# Mutating a nanobody against an anti-sigma factor antagonist

The target was an anti-sigma factor antagonist from Bacillota.

Target sequence: MSFQIEKFIEDKKVRIVPVGDLDIVNSKGFKDEVLKLMDENQEILIDGEKLDYMDSTGLGVLISLYKKAKSTNSKLRLTKLKPNIYKLLDITGLNNVFEII

Starting nanobody, numbered sequentially along its chain: QVQLVESGGGVVQAGGSLRLSCAASGSGVRILAMAWYRQAPGNVRRLVAAILTKVDFTNYEDSVRGRFTISRDNAENTVSLQMNSLKPEDTAIYYCNVAYVPYGSKEQLYSWGQGTQVTVSS

Predicted structure:
């Protein structure tokens, strides 16, 4: 199944919906797309409702985006994470680093 | 299922050092992350340190930052926790935790070690 990124922009807030698996194949593309959106918007919400799987490479992308958001005073939030994704954040302690709503 | 074997616990004087090791055995898996947790008497199990595979990332509980170092051995499924400048409050059972995926699968699985006691005397 191909990876896709759905984007919904309203009032300088962007909701980004990754669709499928966030792994080594598509992590760079996802990272680059979100970074562009961060340059133009102050609030980024990554909606995990359609994110089926994420490995350490995908997690590395989220960490990079978090660091970028902090350096530019942008707001990055995660939402609707499936249990398998949330569990991976929990075991690594990243659930206490990311703002999850 | 991945089996975990922990070692390196013991009794040490305050200010001393210990190195914990956790070996994950099991073929046909991809390790995603490895972590150390600890549980002191009367408390819940809490994260001490975590390390990701494939990317350069480690995470530490604030109370151990600068004193403990988590590392992975040379491409194998072994994680270590170097514990320096130990304090009595570091006394706990330390548990290894591993997140992994069998090759050809996307099912994330998790294994815990049985724990190793660390006791720091004043």

All structures here were computed models of the target with its binder, and all outcomes were predicted from them rather than measured.

## CDR3 and CDR2 along the target's helices

Step 1, V101F/Q108F, ranked lower than the starting design, which remained the parent. In CDR3, Gln108 had rested on target Tyr53 and hydrogen-bonded to the backbone of target Met54. Phe108, whose side chain cannot make that bond, lay instead against target Asn84, Lys87, Leu88 and Ile91. Phe101 added a contact with target Asp55, but binder Thr53 lost its bonds to target Ser56. The extra packing apparently did not repay the lost polar contacts.

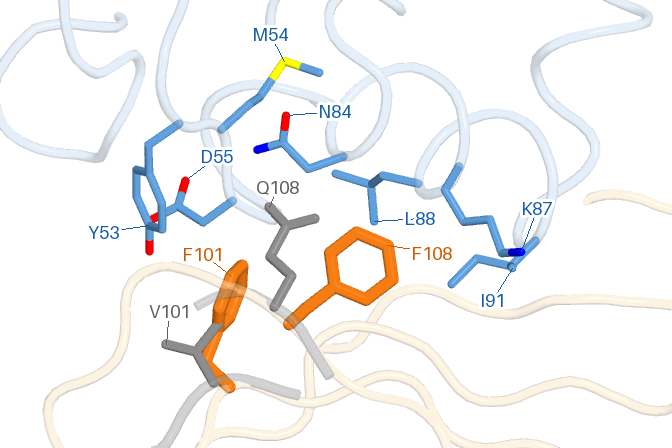
Q108F and V101F near target Tyr53, Met54 and Leu88, with old side chains in gray, new ones in orange and target residues in blue. Here and below, any dashes link polar atoms that lie close in one sampled model; a bond that most other predictions lack is treated as absent in the text.

Step 2, N59L/Y110W, came out far behind in the prediction. In CDR2, leucine traded Asn59's hydrogen bond to the backbone of target Thr92 for contact with target Leu94. Trp110 met target Lys87 and Ile91, as tyrosine had. Either the missing bond or the bulkier ring could have been responsible.

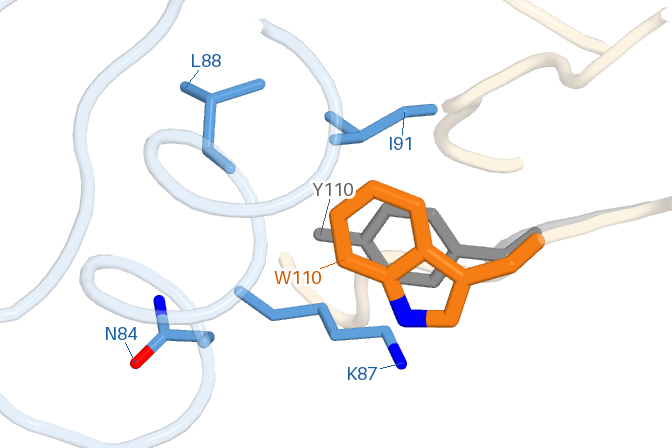
Y110W beside target Asn84, Lys87, Leu88 and Ile91.

With F57L/N97Y, step 3 was less likely to bind, by the model. Leu57 still touched target Ile63 and Leu94, and Tyr97 still touched target Ile91. Elsewhere, binder Val101 left target Tyr53 while other contacts formed, so the contacts offered no clear explanation.

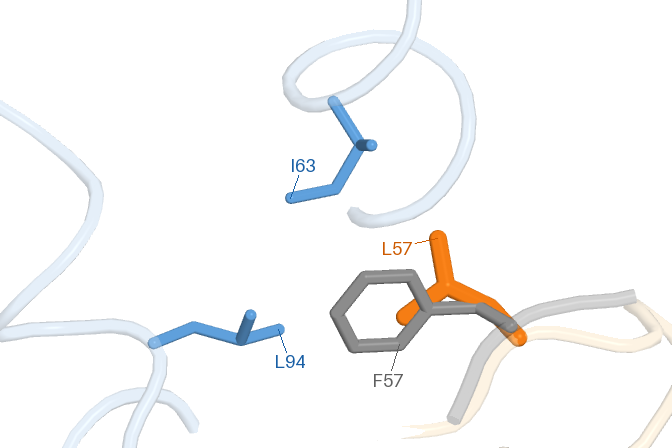
F57L beside target Ile63 and Leu94.

## CDR1 and CDR2, from target Tyr53 to Ile63

Step 4, L32Q/T53N, came out ahead in the prediction and became the parent. In CDR1, Leu32 had lain against target Asp55 and Leu88. Gln32 kept the first contact and hydrogen-bonded to target Tyr53 and the backbone of target Ser56. Binder Asn53 retained the backbone bond to Ser56 but lost threonine's side-chain bond. An amide at position 32 plausibly suited this polar patch, although neither mutation was tested alone.

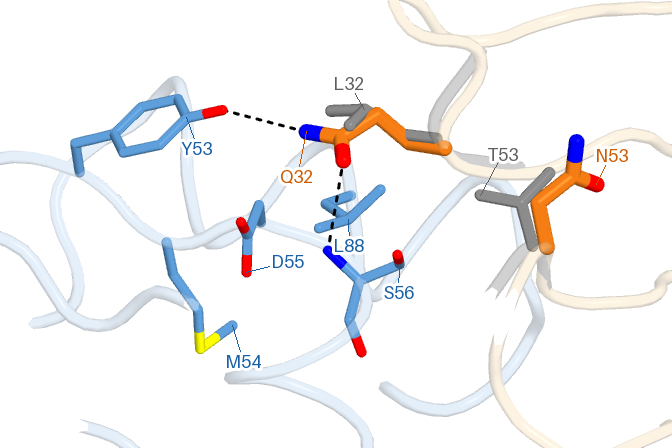
L32Q and T53N near target Tyr53, Asp55 and Ser56.

In step 5, F57D/P102R ranked about level with the parent and was not kept. Asp57 held on to target Ile63 but not Leu94, which binder Asn59 now reached, while also bonding to the backbone of target Gly93. Neither proline nor arginine at binder position 102 made a lasting contact. The new contacts may have offset the loss of the ring.

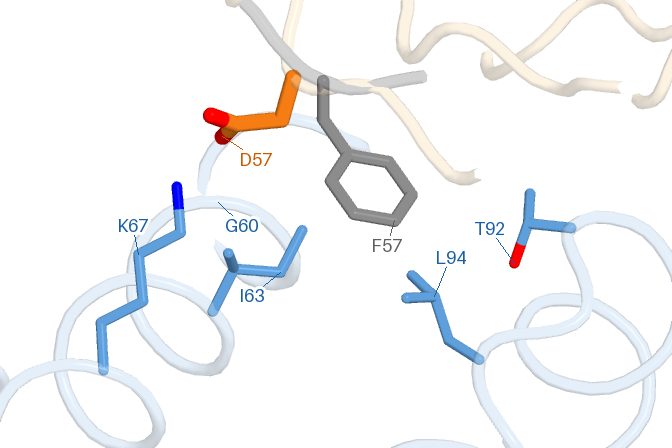
F57D among target Ile63, Lys67 and Leu94.

## Around the target helix bearing Lys87 and Ile91

Step 6 introduced A99L/Q108Y, which ranked higher and was carried forward. Ala99 had reached only target Ile91, whereas the longer Leu99 also covered Lys87 and Leu88. Gln108 had only grazed the target in this parent. Tyr108 lay against target Tyr53, Asn84 and Lys87, hydrogen-bonded to the Met54 backbone, and bonded through its own backbone to Asn84 and Lys87. Binder Arg30 and Gln32 lost their bonds to target Tyr53. Tyrosine offered a hydroxyl that Phe108 had lacked in step 1, but its contribution could not be separated from leucine's.

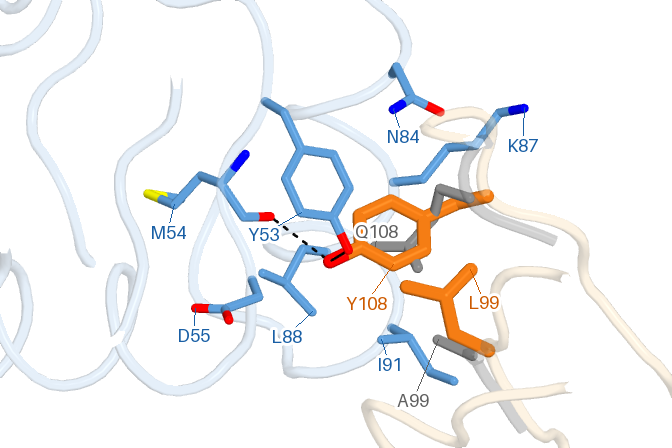
Q108Y and A99L with target Tyr53, Met54, Asn84, Lys87, Leu88 and Ile91.

N97W/L99Y, in step 7, fell far behind the new parent in the prediction. Both rings touched target Ile91, but Tyr99 lost target Lys87, and binder Ala33 and Ala35 no longer reached Ile91. The larger side chains probably crowded the space around this isoleucine.

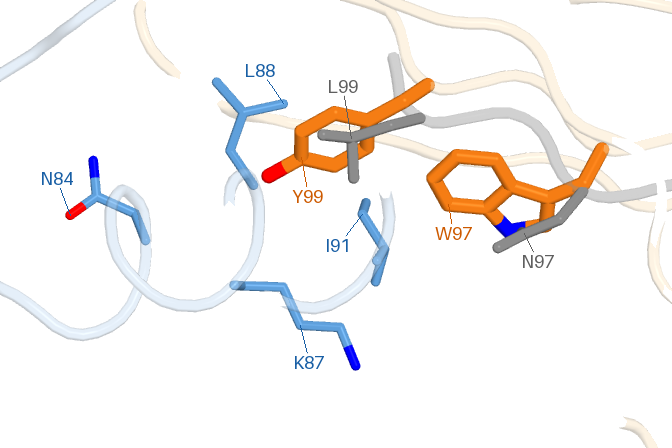
L99Y and N97W beside target Lys87, Leu88 and Ile91.

## The CDR2 face and the flanks of CDR3

Step 8, L52H/Y110D, was much less likely to bind, by the model. His52 kept leucine's partners, target Leu59 and Thr92, but put a polar ring on a largely nonpolar surface, and binder Gln32 and Asn53 each lost a bond to target Ser56. Asp110 formed a salt bridge with target Lys87 while giving up tyrosine's hydrogen bond to target Asp90. The new charge pair evidently could not compensate for the other changes.

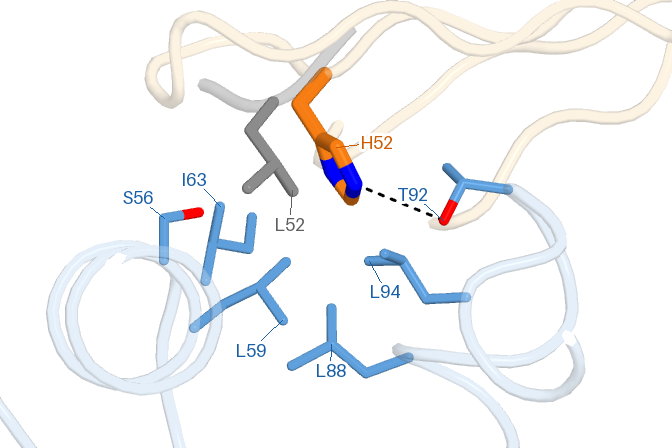
L52H near target Ser56, Leu59 and Thr92.

Step 9, F57Y/V101Q, left the ranking essentially unchanged, and the parent stayed. Tyr57 sat on target Ile63 and Leu94 as phenylalanine had. Gln101 lay against target Tyr53 and hydrogen-bonded to it, where valine had only brushed it. Such a bond may gain little if it merely replaces one to water.

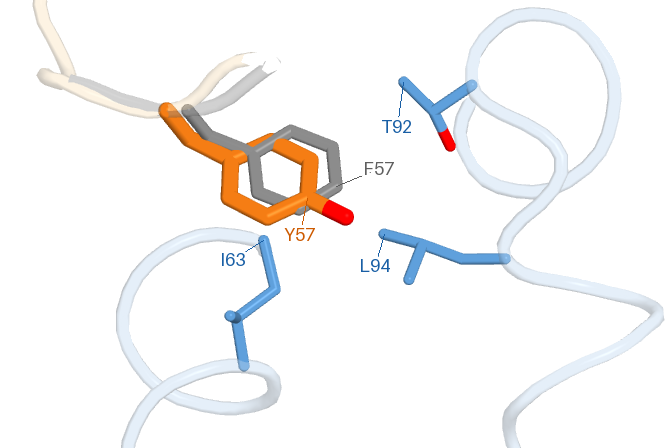
F57Y beside target Ile63, Thr92 and Leu94.

For step 10, F57D/Y108K ranked far lower. The model could not place this variant reliably, so its contacts were unknown. Because F57D had been tolerated in step 5, albeit in a different background, the likelier cause was replacing the well-connected Tyr108 with a flexible, charged lysine near target Lys87.

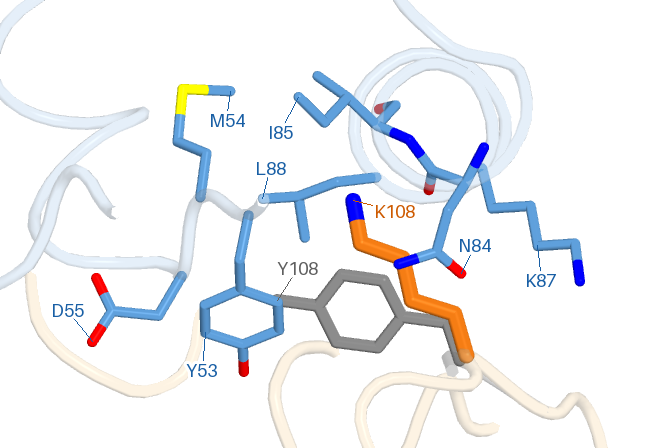
Y108K laid onto the parent's pose, near target Tyr53, Met54, Asn84 and Lys87.

Step 11, N59T/Y110N, came out behind in the prediction. Thr59 touched target Thr92 without asparagine's bond to its backbone. The short Asn110 only skimmed target Ile91, abandoning tyrosine's contacts with target Lys87 and Asp90. As in step 2, the two positions changed together, and either could have mattered.

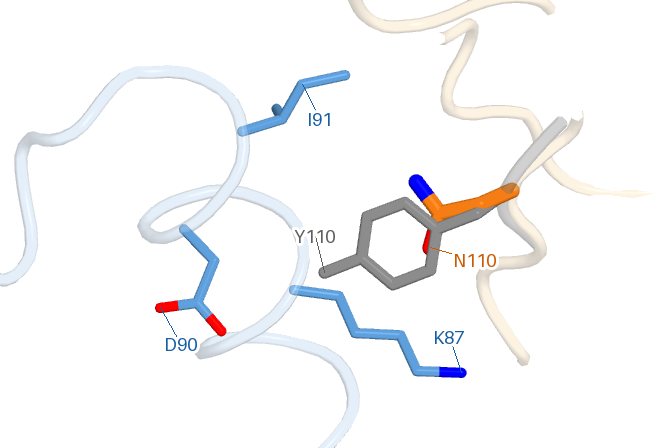
Y110N beside target Lys87, Asp90 and Ile91.

The mutations of step 12, A50E/V55S, made binding far less likely, by the model, and no dependable pose emerged. In the parent, Ala50 had sat against target Thr92, and Val55 against target Ser56 and Gly60. A long, charged glutamate may not have fitted in alanine's place, though the loss of valine's packing could also have contributed.

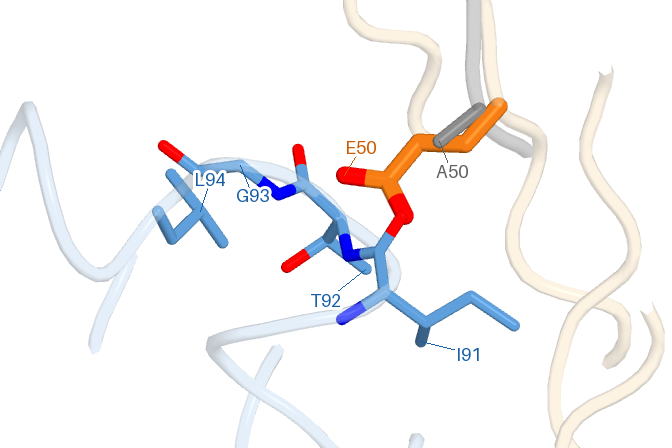
A50E laid onto the parent's pose, near target Ile91, Thr92, Gly93 and Leu94.

## CDR3 between target Tyr53 and Ile91

Step 13, V101G/P102R, ranked higher and supplied the next parent. Val101 had scarcely reached target Tyr53, and neither Gly101 nor Arg102 held a steady contact. Binder Gln32 and Tyr108 gained packing against target Leu88, while target Lys87 lost its packing with Tyr108 and its salt bridge with binder Glu107. Direct contacts did not explain the gain. Adding glycine and removing proline may have let the loop settle differently.

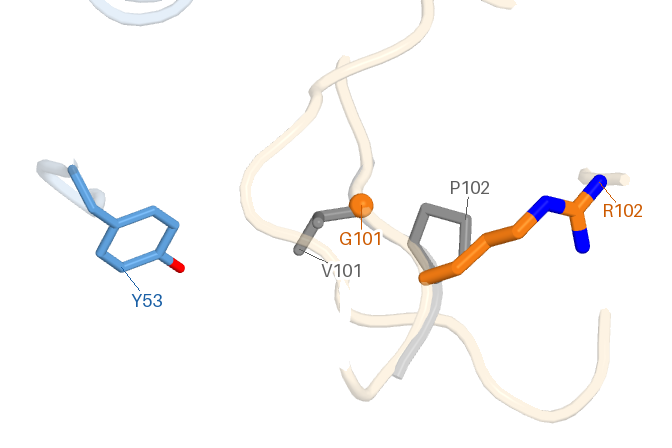
V101G and P102R with target Tyr53.

In step 14, L99P/Y108V came out far behind in the prediction. Pro99 lost target Lys87, and Val108 kept only a contact with target Asn84, with none of tyrosine's hydrogen bonds. Binder Ala33 and Ala35 also parted from target Ile91. Valine was presumably too short to span the site, and proline may have distorted the backbone.

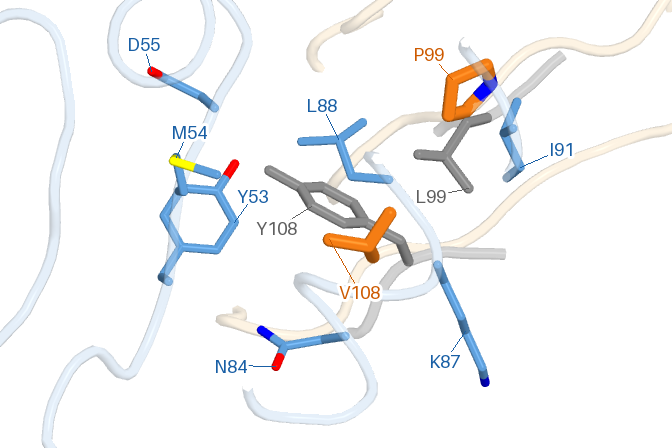
Y108V and L99P with target Tyr53, Met54, Asn84, Lys87 and Ile91.

Step 15, N97M/L99F, ranked far lower than the parent. Met97 stayed on target Ile91, and Phe99 touched target Leu88 and Ile91 but not Lys87. Binder Ala33 and Ala35 again lost Ile91. The resemblance to step 7 suggested that shape mattered more here than added hydrophobic bulk.

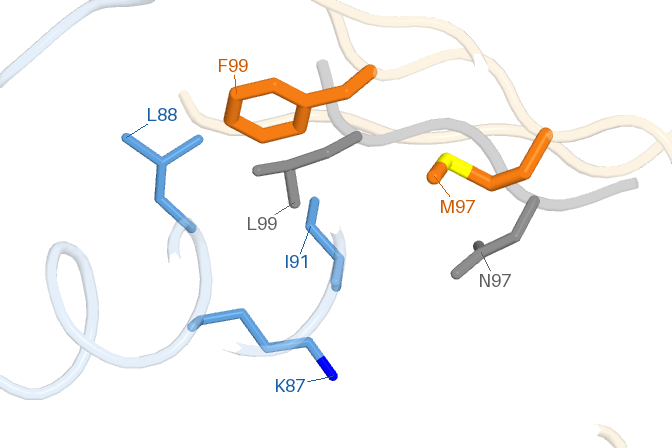
L99F and N97M beside target Lys87, Leu88 and Ile91.

## CDR1 and CDR2 at target Ser56 and Thr92

Step 16, Q32F/A50G, was less likely to bind, by the model. Phe32 bonded through its backbone to target Ser56 but lacked glutamine's contacts with target Asp55 and Leu88. Without alanine's methyl group, Gly50 hardly reached target Thr92. Both mutations removed packing, which probably accounted for the decline.

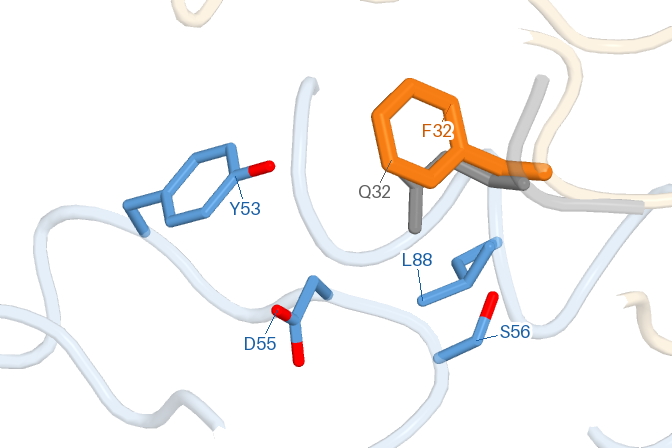
Q32F near target Tyr53, Asp55, Ser56 and Leu88.

## The whole interface

The best design came from step 13. It carried L32Q/T53N/A99L/V101G/P102R/Q108Y, ranked far higher than the start, and had a confidently predicted interface.

Final sequence: QVQLVESGGGVVQAGGSLRLSCAASGSGVRIQAMAWYRQAPGNVRRLVAAILNKVDFTNYEDSVRGRFTISRDNAENTVSLQMNSLKPEDTAIYYCNVLYGRYGSKEYLYSWGQGTQVTVSS

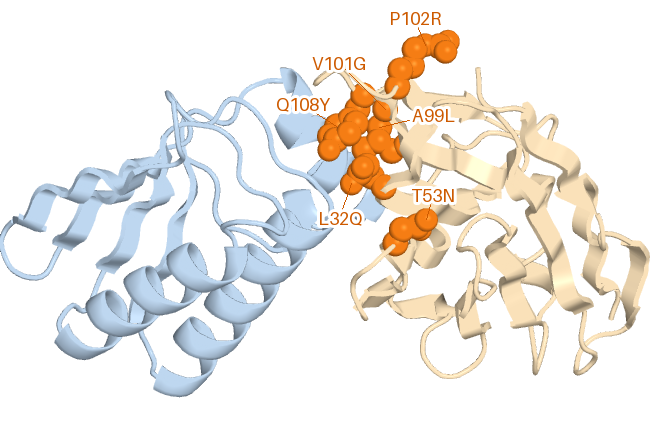
The final complex, with the target in pale blue, the binder in pale orange and the side chains that differ from the start as orange spheres.

The predictions favored a close fit around target Ile91, provided by binder Ala33, Ala35, Asn97 and Leu99, with the leucine extending to target Lys87 and Leu88. At binder position 108 they favored tyrosine, which combined ring packing with hydrogen bonds to bridge target Tyr53, Met54 and Asn84. Polar Gln32 and Asn53 met target Ser56, while nonpolar Ala50, Leu52 and Val55 covered target Thr92, Leu59 and Gly60. Binder Asn59 bonded to the backbone of target Thr92, and Tyr110 and framework Tyr37 bonded to target Asp90.

Binder position 57 appeared more tolerant, and Gly101 with Arg102 was favored without any steady contact. Since all mutations came in pairs, preferences at single positions remained inferences. On that basis, the predictions argued against bulkier residues at 97, aromatic rings or proline at 99, charge or glycine at 50, histidine at 52, phenylalanine at 32, and giving up Asn59, Tyr108 or Tyr110.